# Side-chain changes in a minibinder against a Shewanella Sel1 repeat protein

Target, a Sel1 repeat family protein from Shewanella (possibly one domain of it): MHKDGSIAGKIDFIQAFEAFSSGASLGDRPSQIFLASAYETGEGVKINYKEALKWHLAAAQDNDTEQLKVCDYYTNGWGTKIDYKKSFEYCRRASINGNAEATQRLANHFYRGWGVEKNIMKAYSLLIVSKELGNTSVDKYLSYIKTLLSEDEILKSQGEVEFWLEEITIKELQNIHLKRTSGL

Starting binder, 66 residues: MKKRLIKNVRKALKKAEKKAEKEGNKKSKKVIERLIEQIDELSKRGDEERLEEIVSFALLLILEYR

The two are predicted to dock like this:
Amino acid sequence: MHKDGSIAGKIDFIQAFEAFSSGASLGDRPSQIFLASAYETGEGVKINYKEALKWHLAAAQDNDTEQLKVCDYYTNGWGTKIDYKKSFEYCRRASINGNAEATQRLANHFYRGWGVEKNIMKAYSLLIVSKELGNTSVDKYLSYIKTLLSEDEILKSQGEVEFWLEEITIKELQNIHLKRTSGL
Amino acid sequence: MKKRLIKNVRKALKKAEKKAEKEGNKKSKKVIERLIEQIDELSKRGDEERLEEIVSFALLLILEYR
């Protein structure tokens, strides 16, 4: 596909878009992800966040990156009305699938009370989980939020961290088990 | 296999081992101890396929003793 902005590159991109549109309609996950990105960025089509969300939703069944995208769309009202209950649900799913960035988003939902009862201790716990999953950008938030917690809450958060990491581990093991039994 | 996953599987198995011991289930305790040893050995050798097989079996014990 030509991405140089020339007439030839534009024609190639339009033809690619039409092929992916056909595949996405037939349930092809890579095609659905391509269309979502195209509507989001305006490559080959006019920007349309409503259409982008439609295709992110179609691709988000068990894809942590797409689940995080859906979470961000509902959190920010991109292509839809803000819906904190839905954003919470999708960020929770992405977090269980091991997405470190979604885990940080989920922590923010608890910190702000978005779609869930505000809970600073749970926000703190989820930031630790996000760091364990590889998100190094959370350190300053961890330092600040820790100052808001009692010693008892900090101690209690250790159990919450272990519980969430275990949930993620079980999900990862289930995926490995499924892969092995499917003959992959 | 990610080092993080191996670390977390080991933690979950050690937790299951303690629960099996507390319940007096000596058979399960020994099985879990052996799995941990196998994970450690296979991880050292880099035997990824065998490691995936062993952690797949570990799932059953982790779920049993949650």

The site was a helical surface comprising target E132, L133 and a stretch from F163 to R180. Binder helix 1 contacted L133, T169, L173 and several glutamates, while helix 3 lay along I170, L173, Q174, I176, H177 and R180. All structures and binding outcomes were computed, and none was measured in the laboratory. Each trial changed the template, meaning the best design up to that point.

## 1. I62H

Benchmarked against the template, the I62H variant ranked far lower for predicted binding. Binder I62, in helix 3, had packed against target I170, but with histidine the complex could not be modelled with confidence. A polar ring was probably a poor partner for this aliphatic side chain. The change was discarded.

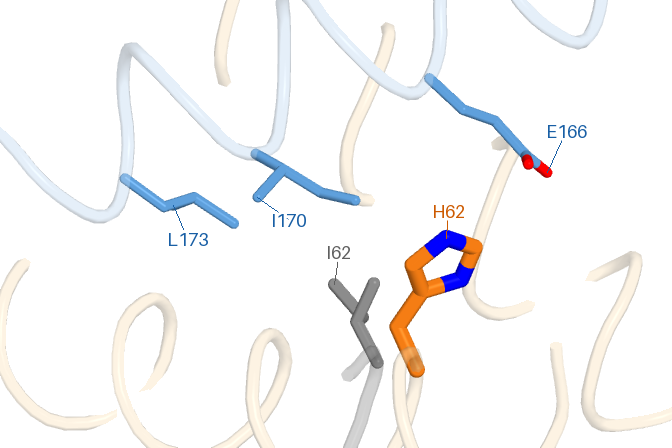
I62H near target E166, I170 and L173, with the old side chain gray, the new one orange and target residues blue. Only one of the repeated predictions is pictured each time, with dashes for its possible hydrogen bonds; the text goes by what most predictions agree on, which may be fewer bonds.

## 2. I62L

The I62L variant was predicted to lose affinity for the target and was also discarded. It gave no reliable binding pose, although leucine preserved the size and hydrophobicity of isoleucine. Together with trial 1, this suggested that the fit against target I170 depended on the β-branched shape as well as nonpolar character.

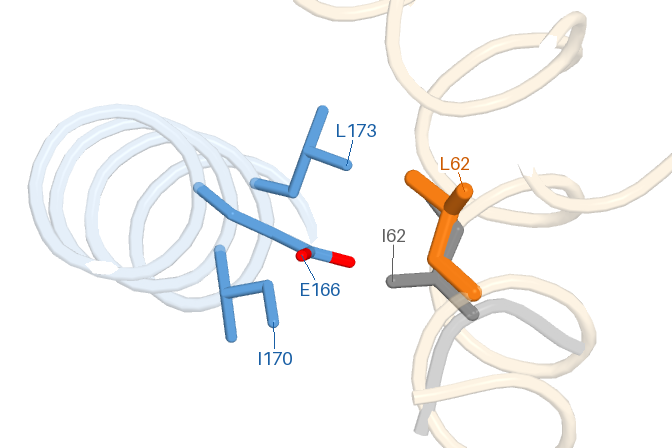
I62L near target E166, I170 and L173.

## 3. R66L

Built from the same template, R66L was modelled as the weaker binder. The binder's terminal R66, in a loop, had formed a salt bridge with target E167 and packed against I170. The leucine variant could not be placed reliably. Arginine, which was retained, probably suited the spot by offering both a charge for the glutamate and an aliphatic stem for the isoleucine.

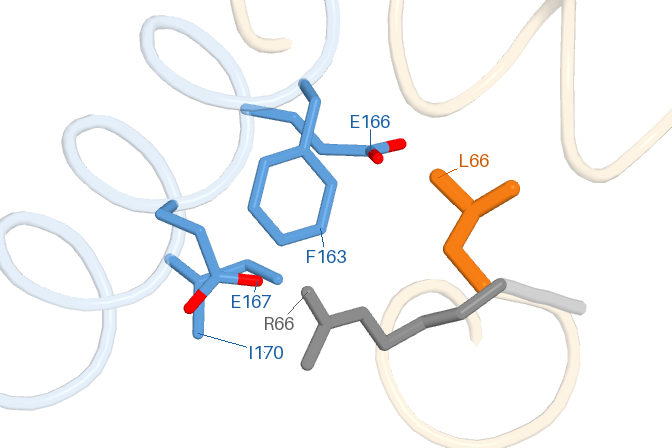
R66L near target F163, E166, E167 and I170.

## 4. L59F

For L59F, the computed outcome was likely tighter binding than the template. Binder L59, in helix 3, had contacted target I170, L173 and Q174. Phenylalanine kept L173 and Q174 but exchanged I170 for H177. Target H177 also gained packing from binder L60 and a backbone hydrogen bond with S56, while binder I62 and L63 lost contact with I170.

The larger ring appeared to shift the contacts of helix 3 toward H177, an exchange that may explain the gain. L59F became the template.

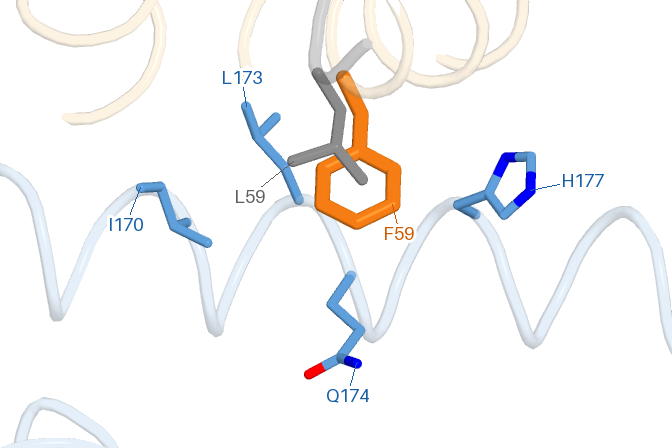
L59F near target I170, L173, Q174 and H177.

## 5. L60R

When L60R was assessed, it underperformed the template in predicted binding. Both leucine and arginine packed against target H177 from helix 3, so the contacts did not explain the decline. A long, charged side chain may have covered the ring less favorably. Leucine was kept.

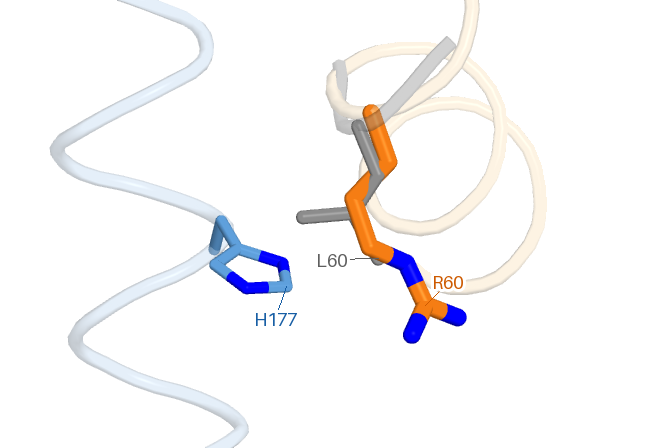
L60R beside target H177.

## 6. K7R

Against the target, the K7R form was predicted to perform on a par with the template. Binder K7, in helix 1, had paired with target E132 in the starting design but made no persistent contact in the current template. Arginine restored the salt bridge without evident benefit, perhaps because water competes well for exposed charges. It was not adopted.

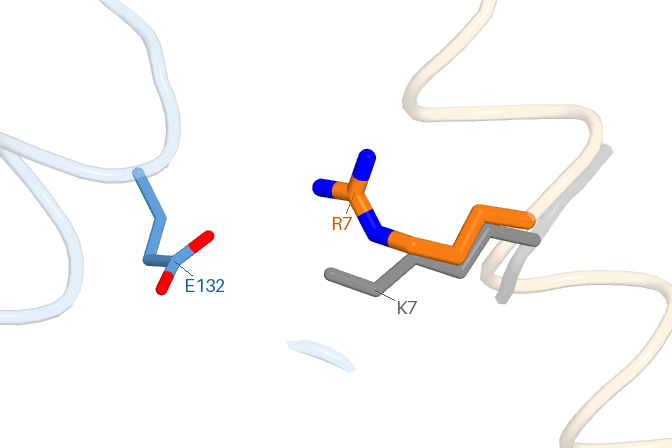
K7R beside target E132.

## 7. E53A

Compared with the template, E53A ranked about equally for predicted binding. Binder E53, in helix 3, had packed against target R180, which alanine only grazed. The glutamate therefore seemed to contribute little, despite its complementary charge. The template was unchanged.

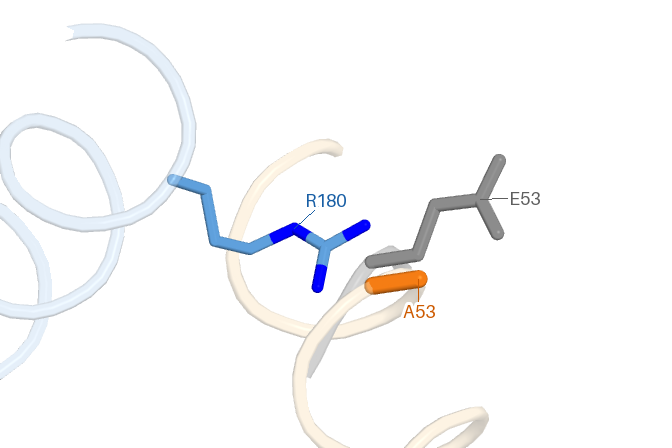
E53A beside target R180.

## 8. R4N/S56H

The R4N/S56H variant was expected to lose much of the template's affinity. Binder R4, in helix 1, had packed against target L133 and formed a salt bridge with E172. Binder S56, in helix 3, had made hydrogen bonds with H177, including through the backbone.

No dependable pose emerged for the variant. Asparagine lacked the reach and charge of arginine, and histidine may have crowded H177, but the effects could not be separated. Both changes were dropped.

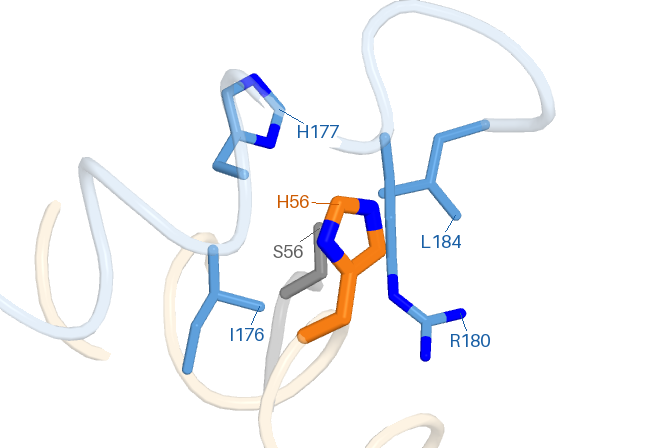
S56H, from the R4N/S56H variant, near target I176, H177, R180 and L184.

## 9. N8H

Derived from the template, N8H was modelled as neither appreciably stronger nor weaker. Binder N8, in helix 1, had packed against target T169. Histidine kept that contact, added packing with E132 and L165, and hydrogen-bonded to E132. The position thus accommodated a larger polar residue, but the extra contacts brought no clear advantage, and asparagine stayed.

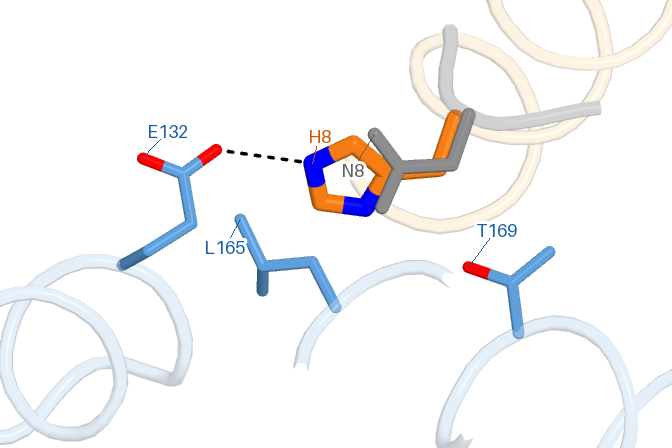
N8H near target E132, L165 and T169.

## 10. V9T

The prediction for V9T was that it likely bound more tightly than the template. Threonine resembles valine in shape, with a hydroxyl replacing a methyl, and both packed against target L173 from helix 1. Elsewhere, binder L5 gained contact with L173 and binder E52 with I176. No hydrogen bond to the target appeared for threonine, so the benefit may have come from a subtle repositioning of the helices. V9T was carried forward.

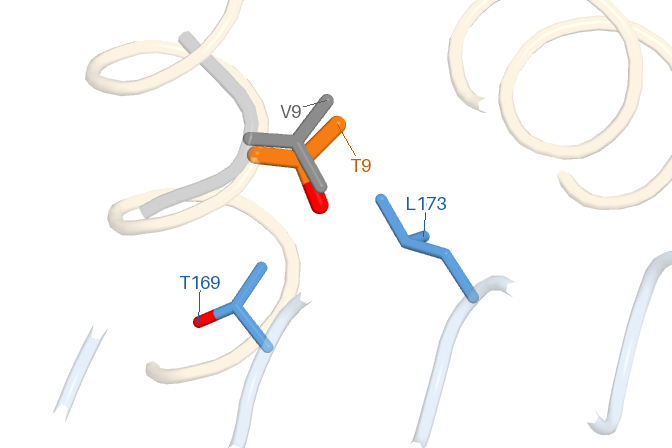
V9T near target T169 and L173.

## 11. R4E/E49Q

On assessment, R4E/E49Q fell far short of the template in predicted binding. Glutamate at binder position 4 lost arginine's packing with target L133 and its salt bridge with E172. Position 49, in helix 3, only brushed target R180 with either residue, and the contact between binder E52 and target I176 disappeared.

Placing a negative charge near E172 was the more plausible cause, although neither change was tested alone. The variant was set aside.

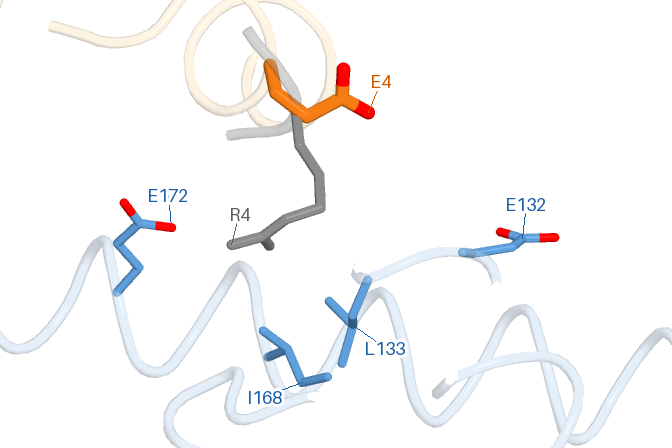
R4E, from the R4E/E49Q variant, near target E132, L133, I168 and E172.

## 12. N8L

Against the target, the N8L form was computed to perform worse than the template and was not kept. Leucine retained the contact with target T169 and added L165, so lost packing was not the explanation. Since histidine had been tolerated here, the surroundings of T169 and E132 may prefer a polar side chain.

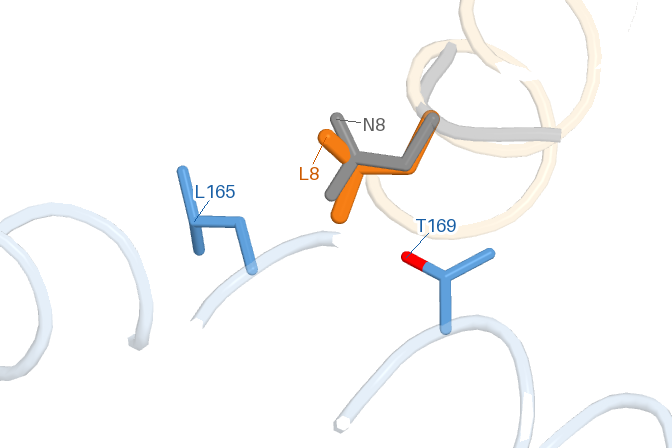
N8L near target L165 and T169.

## 13. E49Q/S56T

Benchmarked against the template, E49Q/S56T ranked far lower for predicted binding. Binder T56 still packed against target H177 but lacked the hydrogen bonds seen with serine. Binder Q49 lost the marginal contact with R180, and E52 no longer packed against I176.

Threonine's extra methyl may have disturbed the close approach to H177. However, E49Q also featured in the poor result of trial 11 and could not be excluded as a cause. Neither change was retained.

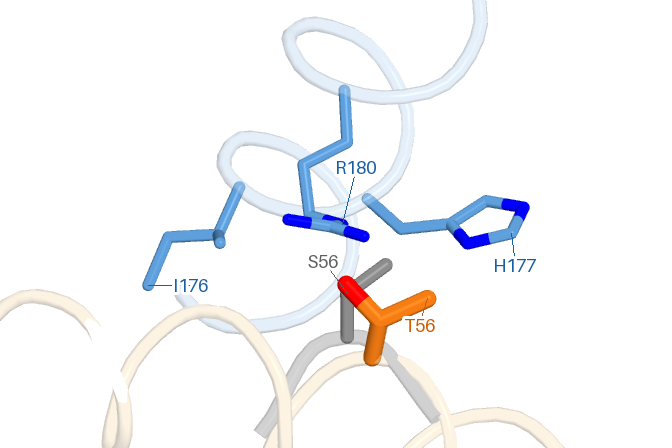
S56T, from the E49Q/S56T variant, near target I176, H177 and R180.

## 14. K7R

Retested on the template carrying V9T, K7R was expected to keep roughly the same affinity. Lysine and arginine each made only glancing contact with target E132, and binder E52 lost its packing with I176. As in trial 6, position 7 seemed peripheral, and lysine remained.

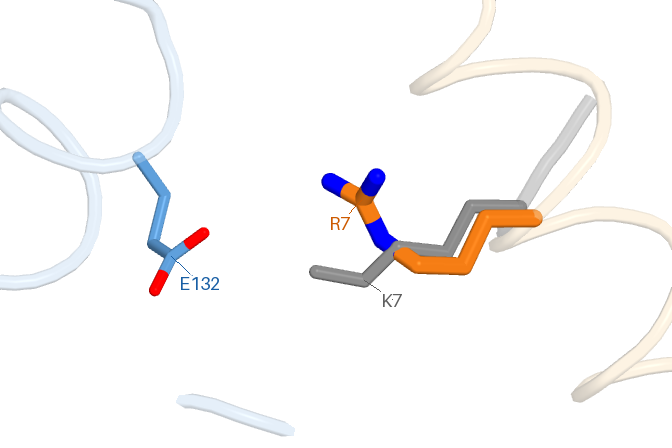
K7R on the V9T/L59F template, beside target E132.

## 15. V31E/F59Y

Built from the template, V31E/F59Y was modelled as the stronger binder. Binder Y59 preserved the packing with target L173, Q174 and H177 and added a hydrogen bond to Q174. Position 31, in helix 2, made no lasting target contact with either residue. Binder E52 lost its packing with I176, and E53 lost a salt bridge it had formed with R180 in the template.

Tyrosine plausibly suited a patch combining nonpolar surface with a glutamine amide, but an indirect effect of V31E remained possible. Both changes were adopted.

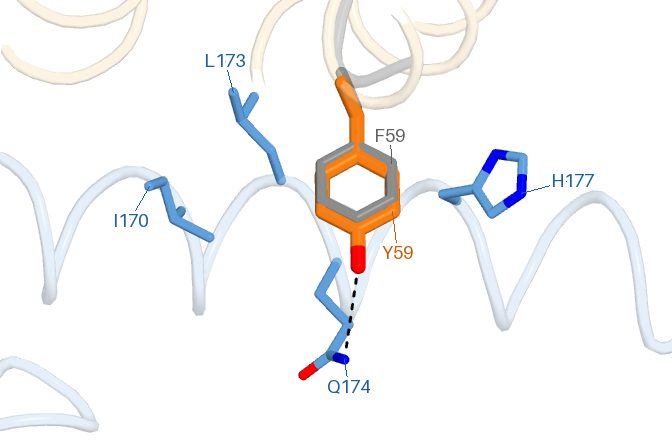
F59Y, from the V31E/F59Y variant, near target I170, L173, Q174 and H177.

## Final design and target preferences

The best design overall was V9T/V31E/L59Y. It ranked far above the starting binder for predicted binding, and its interface was modelled with confidence.

Final binder: MKKRLIKNTRKALKKAEKKAEKEGNKKSKKEIERLIEQIDELSKRGDEERLEEIVSFAYLLILEYR

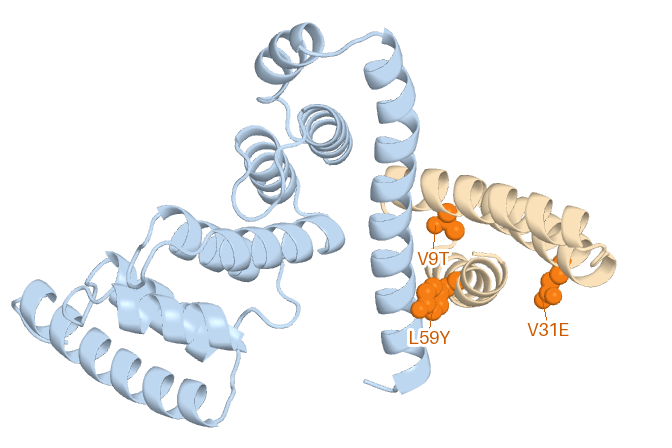
The final complex, with the target pale blue, the binder pale orange and side chains differing from the start as orange spheres.

The predictions favored an aromatic residue at binder position 59, against target L173, Q174 and H177, with tyrosine present in the best design. Binder L5, T9 and V55 also covered L173, and threonine was preferred to valine at position 9. Target H177 was best served by leucine at 60 and, less certainly, a small hydrogen-bonding serine at 56. Isoleucine at 62, which contacted target I170 in the final design, was preferred to both alternatives tried.

Toward the target's glutamates, the predictions favored positive charges: binder R66 for E167 and probably R4 for E172. Binder K15 paired with E166 but was never varied. Position 8 appeared to need a polar residue, whereas positions 7 and 53 tolerated the changes tried.

The predictions argued against leucine at 8, 62 or 66, histidine at 62 and arginine at 60. On the evidence of paired changes only, they also discouraged replacing R4 or enlarging S56. Additional contacts alone did not ensure better predicted binding.